# Antibody replacements against the HPt domain-containing protein of Marispirochaeta aestuarii

The target is the HPt domain-containing protein from Marispirochaeta aestuarii.

Target sequence: METPFNQSMLQEIYEGDTDLFMELMEMVQNRVFDDMEEIRTLIRRNEHRQLRHKVHQTKSMLVSIAAGPSVSAAENLEAAVREGRDAEYSSLFSSLVFEIRALIAYYKEGNWRSHF

Starting antibody Fv, heavy-chain variable domain (HC) and light-chain variable domain (LC): VH: DVQLQESGPSLVKPSQTLSLTCSVTGDSKSSGYWSWIRKFPGNRLEYMGYVNKKDKTYYNPSLKSRISITRDTSKNQYYLDLNSVTTEDTATYYCANRRTYYWGQGTLVTVSA VL: DIVLTQSPATLSVTPGNSVSLSCRASQSGLAFFHWYQQKSHESPRLLIKFALQLHSGIPSRFSGSGSGTDFTLSINSVETEDFGMYFCQQGLSPNKTFGGGTKLEIK

Every structure, contact and outcome described here is computed by a model; none has been measured in an experiment.

## HC arginine 99 to aspartate, with LC leucine 52 to phenylalanine

In terms of binding, this pair is predicted to be a step backward from the baseline, which stays as it was. Residues are numbered sequentially along each chain. HC Arg99, in CDR-H3, forms salt bridges with the target's Asp17 and Glu23 and lies against its Leu20; Asp99 holds no steady contact. LC Phe52, in CDR-L2, keeps Leu52's packing against target Arg31 and adds Gln57, while LC Leu92 loses target Leu20. The likely problem is charge: an aspartate facing acidic residues should be repelled where arginine was attracted. The two replacements are not separated, however.

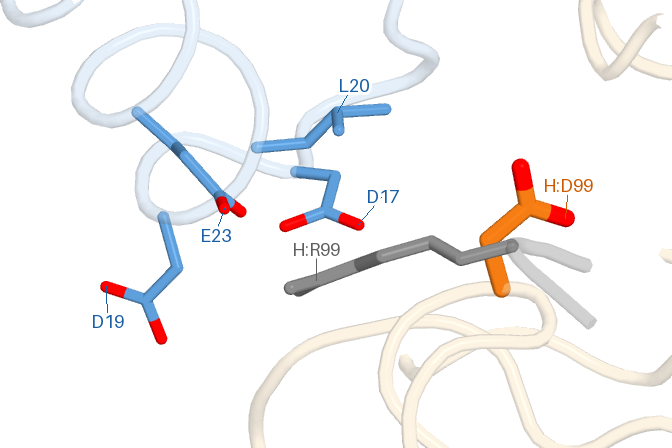
Close-up of HC arginine 99 to aspartate with target residues Asp17, Asp19, Leu20 and Glu23; the old side chain is gray, the new one orange and the target's residues blue. Here and below, any dashes link polar atoms that lie close in one sampled model; some don't hold up in repeat predictions, and the text doesn't count them.

## LC asparagine 95 to proline

Consider LC asparagine 95 to proline, which is predicted to worsen binding by a large margin; the baseline is kept. Asn95 sits in CDR-L3 and has no steady contact with the target, so no lost interaction accounts for the result. With Pro95 the model finds no placement it can trust. Proline restricts the backbone, and one inference is that this loop tolerates the restriction poorly.

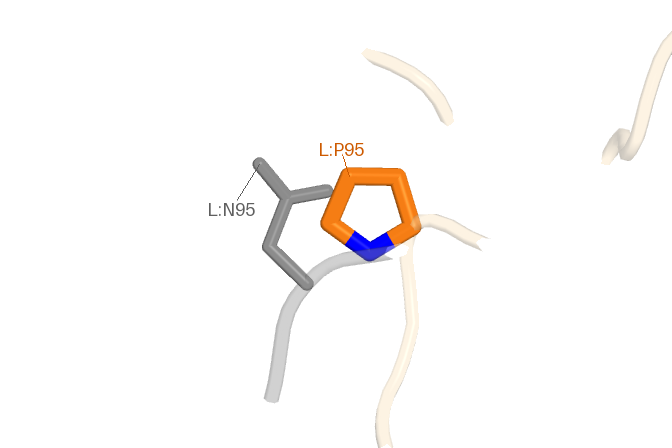
Close-up of LC asparagine 95 to proline, with no target residue close enough to be drawn.

## HC tyrosine 33 to serine, with LC glycine 29 to asparagine and LC phenylalanine 32 to asparagine

The computed verdict on this triple variant is a badly impaired binder, and it is set aside. In the baseline, HC Tyr33 of CDR-H1 hydrogen-bonds to the backbone of target Glu15 and packs against that residue. In CDR-L1, LC Phe32 packs on target Leu24, and LC Gly29 only grazes target His56 and Ser60. The variant has no reliable modelled pose, so its new contacts cannot be read. Replacing two aromatic side chains with small polar ones probably removes useful packing, but the step cannot apportion the loss.

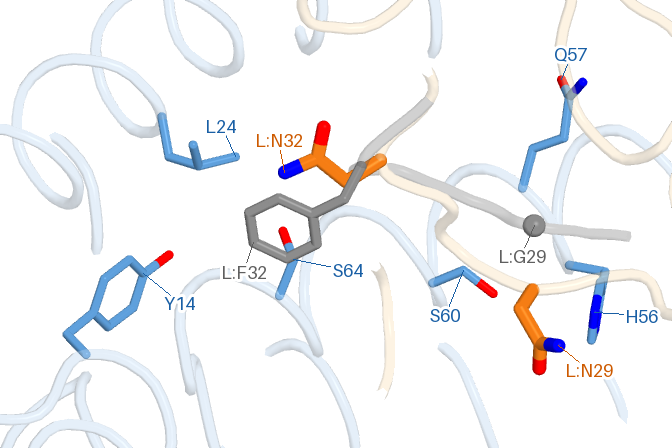
Close-up of LC phenylalanine 32 to asparagine and LC glycine 29 to asparagine, the variant laid onto the earlier design's pose, with target residues Tyr14, Leu24, His56, Gln57, Ser60 and Ser64.

## LC glycine 29 to proline, with LC lysine 49 to tryptophan

Following these two replacements, the complex with the target is predicted to be less stable, and the baseline stands. LC Lys49, a framework residue, makes a salt bridge with target Glu23; Trp49 merely brushes it. Pro29 loses glycine's faint touch on target His56 and Ser60. The binder also settles differently on the target: LC Gln53 gains packing on Met27, while HC Arg98 loses its hydrogen bond to the backbone of Tyr14, HC Arg99 its salt bridge with Asp17, and LC Leu52 its packing on Arg31. Tryptophan carries no charge to pair with Glu23, a plausible part of the loss.

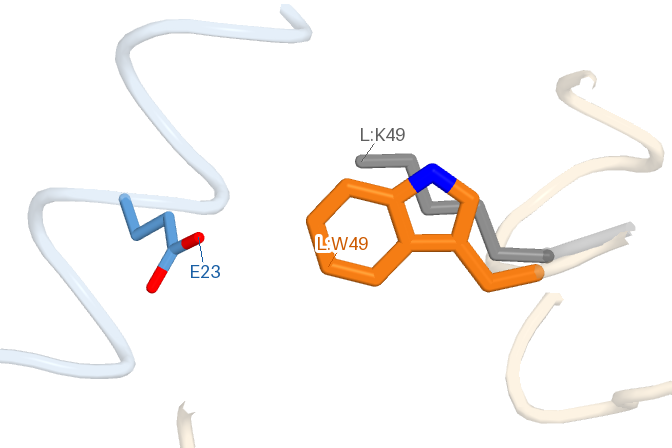
Close-up of LC lysine 49 to tryptophan, the old binder laid onto the new pose, with target residue Glu23.

## LC histidine 55 to phenylalanine, with LC proline 94 to lysine

In silico, this double variant's affinity improves over the baseline, and both replacements are carried forward. Neither His55, in CDR-L2, nor Pro94, in CDR-L3, has a steady contact beforehand. Phe55 still has none, while Lys94 comes just within reach of target Glu15. A positive charge near that acid may help, but so slight a contact does not settle which replacement matters.

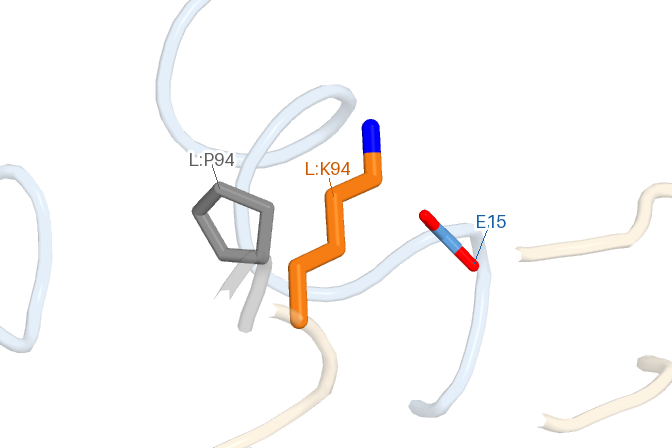
Close-up of LC proline 94 to lysine with target residue Glu15.

## HC arginine 99 to tyrosine

In terms of binding, HC arginine 99 to tyrosine is predicted to be a step backward from the baseline, so arginine stays. Tyr99 is no bystander: it hydrogen-bonds to target Asp17 and packs on Asp17 and Leu20. What it lacks is arginine's positive charge, and with it the salt bridges to Asp17 and Glu23. This replacement is tested alone, and losing that charge is the likeliest reason for its predicted cost.

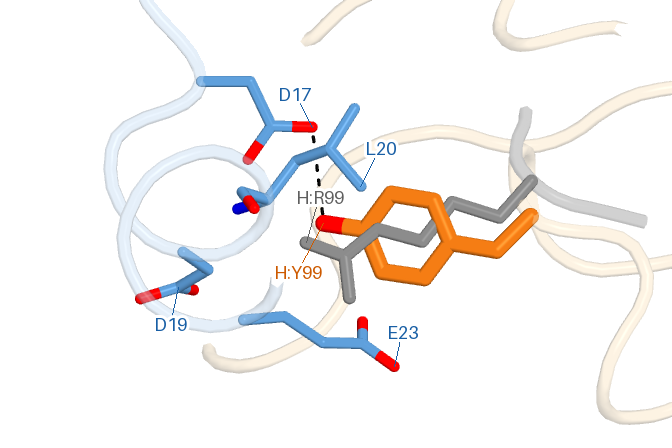
Close-up of HC arginine 99 to tyrosine with target residues Asp17, Asp19, Leu20 and Glu23.

## HC tyrosine 33 to tryptophan, with HC tyrosine 50 to arginine and LC glycine 29 to glutamine

Consider this trio, which is predicted to leave binding about where it was; the baseline is not replaced. HC Trp33 keeps the hydrogen bond to the backbone of target Glu15, though its packing moves from Asp17 to Glu15. In CDR-H2, HC Arg50 exchanges Tyr50's hydrogen bond with Glu15 for a salt bridge. LC Gln29 drops glycine's light touch on Ser60. Elsewhere, HC Arg98 gains a salt bridge with target Asp17, HC Arg99 a hydrogen bond to the backbone of Asp19, and LC Ser93 packing on Ile13. These gains bring no predicted advantage, and the contacts do not say why.

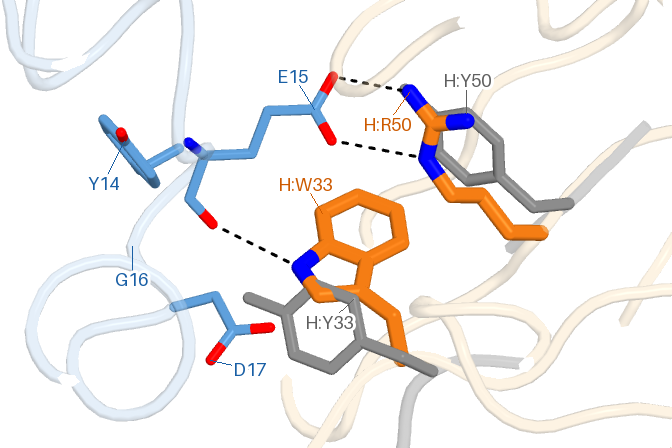
Close-up of HC tyrosine 33 to tryptophan and HC tyrosine 50 to arginine with target residues Tyr14, Glu15, Gly16 and Asp17.

## LC phenylalanine 50 to lysine

The computed verdict on LC phenylalanine 50 to lysine is a severely impaired binder, and phenylalanine is retained. Phe50, in CDR-L2, packs on target Glu23, Leu24 and Met27, and its own backbone hydrogen-bonds to Arg31. Lys50 leaves the model without a dependable pose. A charged chain is a poor substitute for an aromatic ring against Leu24 and Met27, which probably explains much of the loss.

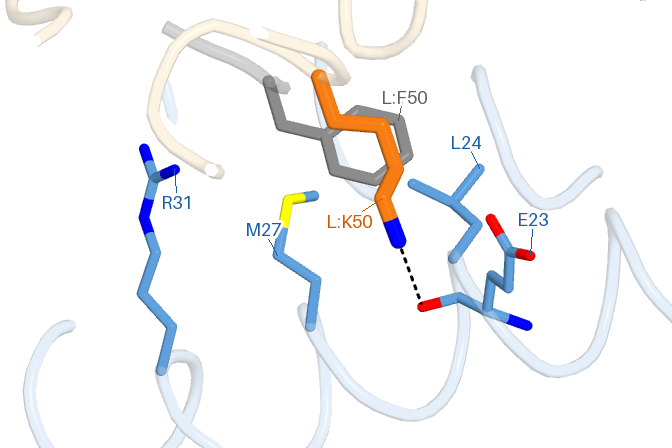
Close-up of LC phenylalanine 50 to lysine with target residues Glu23, Leu24, Met27 and Arg31.

## HC asparagine 52 to threonine, with HC tyrosine 101 to phenylalanine and LC leucine 52 to arginine

Following these three replacements, the complex with the target is predicted to be far less stable, and none is adopted. HC Asn52, in CDR-H2, lightly touches target Glu15. HC Tyr101, in CDR-H3, hydrogen-bonds to Glu23 and packs on it, and LC Leu52 packs on Arg31. The variant yields no convincing pose. Arginine at LC position 52 would bring like charge to target Arg31, one possible source of trouble among three.

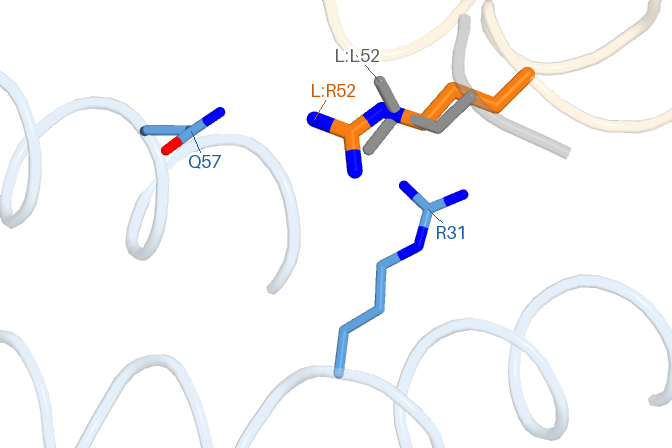
Close-up of LC leucine 52 to arginine with target residues Arg31 and Gln57.

## HC tyrosine 50 to leucine, with LC glycine 29 to asparagine

In silico, this pair's affinity declines relative to the baseline, which is left unchanged. HC Tyr50's hydrogen bond to target Glu15 is reduced to a glancing contact by Leu50, while LC Asn29 finds packing on Val63. HC Tyr58 gains packing on Glu15, and HC Arg98 and Arg99 gain salt bridges with Asp17 and Asp19 respectively. Against that, HC Arg99 leaves Leu20 and the LC Phe50 backbone loses its hydrogen bond to Arg31. Leucine cannot offer a polar group to Glu15, which may contribute, though LC position 29 changes too.

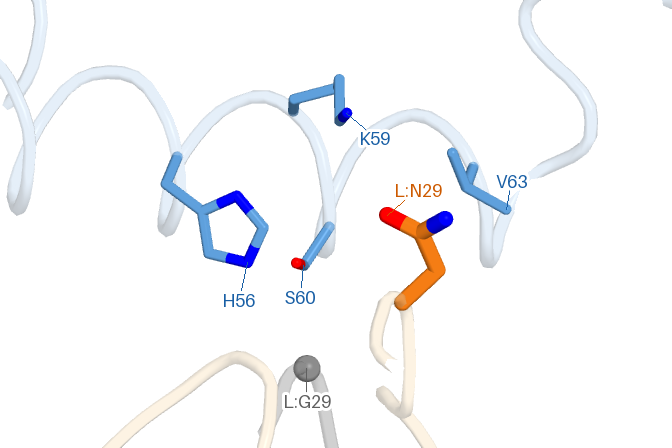
Close-up of LC glycine 29 to asparagine with target residues His56, Lys59, Ser60 and Val63.

## LC alanine 31 to isoleucine

In terms of binding, LC alanine 31 to isoleucine is predicted to be an improvement over the baseline, and it is carried forward. Ala31, in CDR-L1, only just reaches target Ser64. Ile31 packs against Ser60, Met61 and Ser64, and HC Tyr50 additionally packs on Glu15. The replacement is made alone, so the predicted gain belongs to it; the larger nonpolar side chain probably fills space that alanine leaves open.

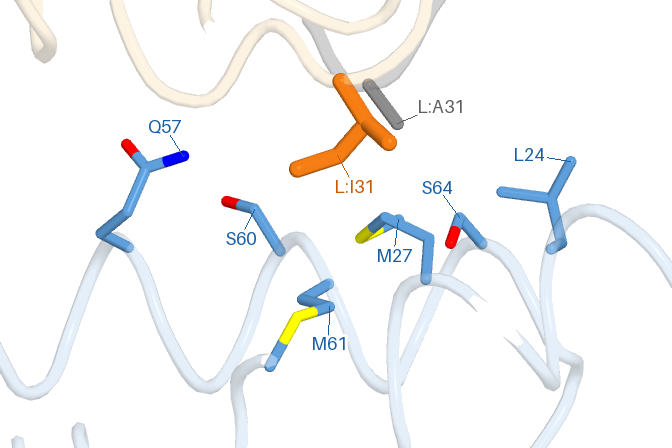
Close-up of LC alanine 31 to isoleucine with target residues Leu24, Met27, Gln57, Ser60, Met61 and Ser64.

## HC tyrosine 33 to glycine, with HC arginine 98 to leucine

Consider this pair, which is predicted to worsen binding greatly; the baseline keeps both original residues. HC Tyr33 hydrogen-bonds to the backbone of target Tyr14, Glu15 and Asp17 and packs on the latter two, whereas Gly33 has no steady contact. In CDR-H3, HC Arg98 hydrogen-bonds to the backbone of Ile13 and Tyr14, and Leu98 does not. HC Ser31 gains a hydrogen bond to Asp17, but HC Tyr101 loses its hydrogen bond to and packing on Glu23, and LC Phe50 leaves Met27. Glycine has no side chain to replace tyrosine's contacts, a likely contributor, but the pair does not isolate it.

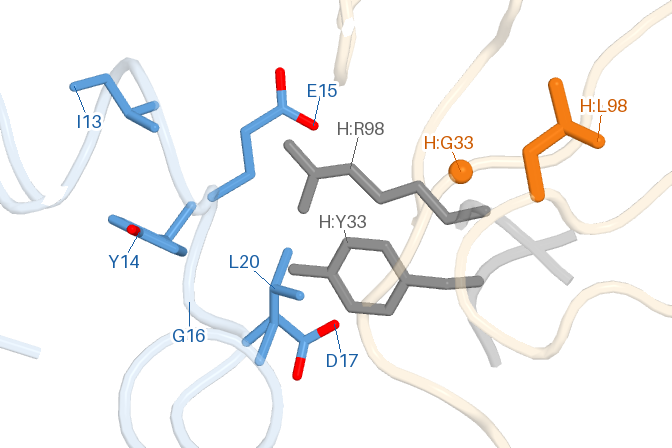
Close-up of HC tyrosine 33 to glycine and HC arginine 98 to leucine with target residues Ile13, Tyr14, Glu15, Gly16, Asp17 and Leu20.

## HC glycine 32 to aspartate

The computed verdict on HC glycine 32 to aspartate is a roughly equivalent binder, and glycine is kept. Gly32, in CDR-H1, has no steady contact; Asp32 places a negative charge near target Asp17. That should be mildly unfavorable. LC Gln53 gains a hydrogen bond to target Arg31, which may offset it.

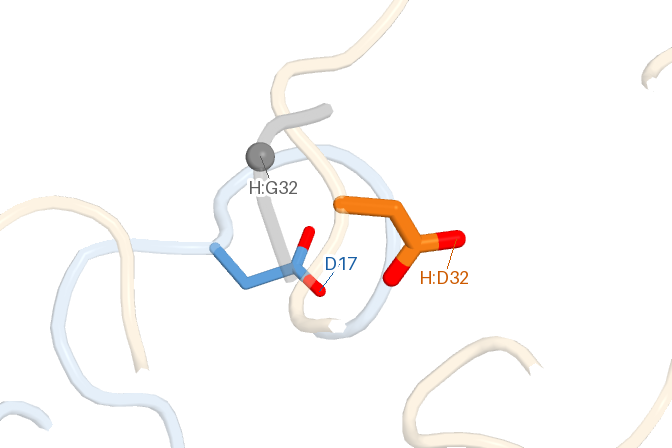
Close-up of HC glycine 32 to aspartate with target residue Asp17.

## HC asparagine 52 to glycine, with LC isoleucine 31 to valine and LC lysine 49 to asparagine

Following these replacements, the complex with the target is predicted to be much less stable, and the baseline is retained. HC Gly52 loses Asn52's hydrogen bond to target Glu15. LC Val31 touches only Ser60, giving up Met61 and Ser64, and LC Asn49 barely reaches Glu23 where Lys49 makes a salt bridge. New salt bridges join HC Arg98 to Asp17 and LC Lys94 to Glu15, and LC Phe32 packs on Ser64. Lost are HC Tyr50's packing on Glu15, HC Arg98's hydrogen bond to the backbone of Ile13, and LC Ser28's hydrogen bond to His56. Shorter or uncharged side chains plausibly weaken several contacts together, with no single culprit identified.

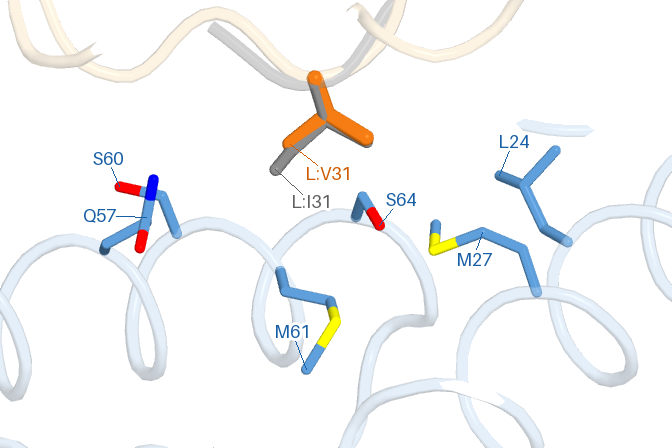
Close-up of LC isoleucine 31 to valine with target residues Leu24, Met27, Gln57, Ser60, Met61 and Ser64.

## HC aspartate 55 to glycine, with HC arginine 98 to leucine and LC lysine 96 to alanine

In silico, this triple variant's affinity improves over the baseline, and all three replacements are carried forward. HC Asp55, in CDR-H2, and LC Lys96, in CDR-L3, have no steady target contact before or after. HC Leu98 gives up arginine's hydrogen bonds to the backbone of target Ile13 and Tyr14. HC Arg99 also loses its salt bridge with Glu23, and HC Tyr101 its packing there. In CDR-H1, HC Lys29 now packs on Asp19, while HC Ser30 hydrogen-bonds to Asp17 through its side chain and to Asp19 through its backbone. The contacts are traded rather than simply added, so they do not explain the gain or assign the credit.

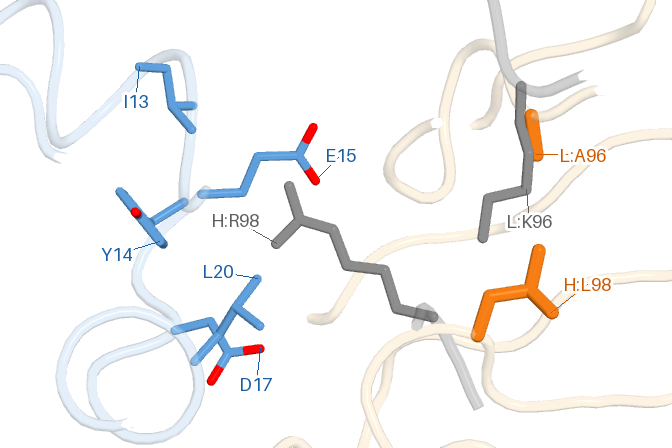
Close-up of HC arginine 98 to leucine and LC lysine 96 to alanine with target residues Ile13, Tyr14, Glu15, Asp17 and Leu20.

## HC lysine 29 to valine, with HC tyrosine 33 to glycine and LC glycine 29 to valine

In terms of binding, this trio is predicted to be a step backward from the baseline, which remains in place. HC Val29 loses lysine's packing on target Asp19. HC Gly33 loses tyrosine's hydrogen bond to the backbone of Glu15 and its packing on Asp17, and LC Val29 loses the light contact with His56 and Ser60. The binder shifts on the target: LC Leu30, Ile31 and Phe32 gain packing on Val63, Met27 and Ile13 respectively, but HC Ser30 loses its hydrogen bonds to Asp17 and Asp19, and HC Tyr50 its hydrogen bond to Glu15. The added nonpolar packing apparently does not repay the lost polar contacts.

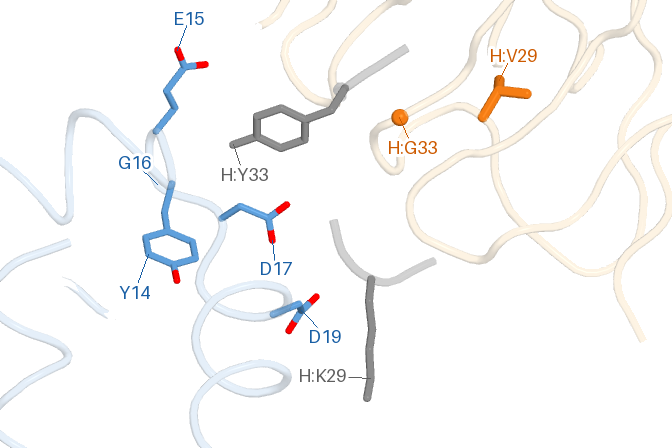
Close-up of HC tyrosine 33 to glycine and HC lysine 29 to valine with target residues Tyr14, Glu15, Gly16, Asp17 and Asp19.

## LC glycine 29 to alanine

Consider LC glycine 29 to alanine, which is predicted to worsen binding; glycine is kept. Ala29 loses only a faint touch on target His56 and Ser60, yet the whole binder shifts. LC Leu30 gains packing on Val63, and LC Ile31 gains packing on Leu24 and a backbone hydrogen bond to Ser64. HC Lys29 loses its packing on Asp19, and HC Ser30 its hydrogen bonds to Asp17 and Asp19. The local contact is too small to explain the decline, which more likely follows from the shift.

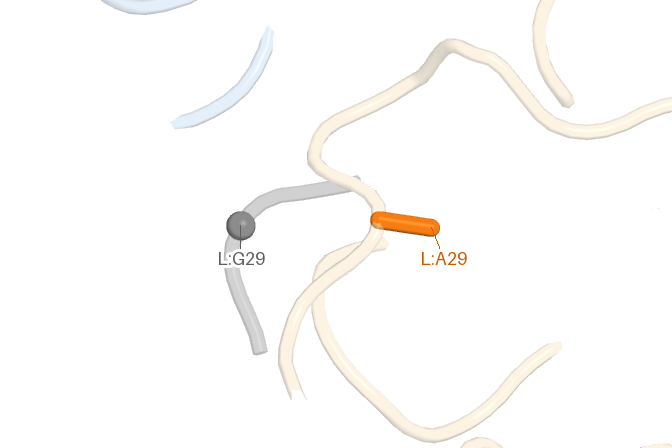
Close-up of LC glycine 29 to alanine, the old binder laid onto the new pose, with no target residue close enough to be drawn.

## The final design

The best design overall is the one that gains HC glycine 55, HC leucine 98 and LC alanine 96, on top of LC phenylalanine 55, LC lysine 94 and LC isoleucine 31. It is predicted to bind far better than the start, through a confidently modelled interface.

Final antibody Fv, HC and LC: VH: DVQLQESGPSLVKPSQTLSLTCSVTGDSKSSGYWSWIRKFPGNRLEYMGYVNKKGKTYYNPSLKSRISITRDTSKNQYYLDLNSVTTEDTATYYCANLRTYYWGQGTLVTVSA VL: DIVLTQSPATLSVTPGNSVSLSCRASQSGLIFFHWYQQKSHESPRLLIKFALQLFSGIPSRFSGSGSGTDFTLSINSVETEDFGMYFCQQGLSKNATFGGGTKLEIK

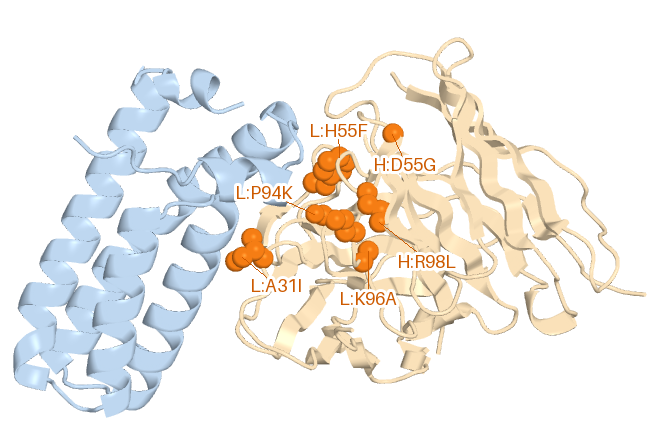
The whole final complex, target pale blue and binder pale orange, with the side chains that differ from the start as orange spheres.

## What this target wants from a binder

The predictions favor a binder that answers an acidic surface with positive charge and hydrogen bonds, and a neighboring nonpolar surface with well-fitted bulk.

On the acidic side, HC position 99 favors arginine, which in the final model reaches target Glu15 and Asp17; aspartate, tested with a partner, and tyrosine, tested alone, both fare worse. HC position 33 favors a large aromatic residue: tryptophan is tolerated in company, while serine and glycine appear only in losing combinations. HC position 50 seems to want a polar group for Glu15, since arginine is tolerated and leucine is not, though neither is tested alone. LC lysine 49, facing Glu23, and HC asparagine 52 and tyrosine 101 look worth keeping, on evidence from combined replacements only. HC arginine 98 appears dispensable, because leucine there is part of an improved design.

On the nonpolar side, the clearest preferences are for phenylalanine at LC position 50, against Leu24 and Met27, and isoleucine at LC position 31, against Ser60, Met61 and Ser64. LC phenylalanine 32, packing on Leu24, probably belongs with them.

The predictions advise against lysine at LC position 50, proline at LC position 95 and alanine at LC position 29. Other residues at LC position 29 are tried only in combinations, none of them better than the baseline. The last two positions make little or no contact themselves, a reminder that a loop residue can matter without touching the target.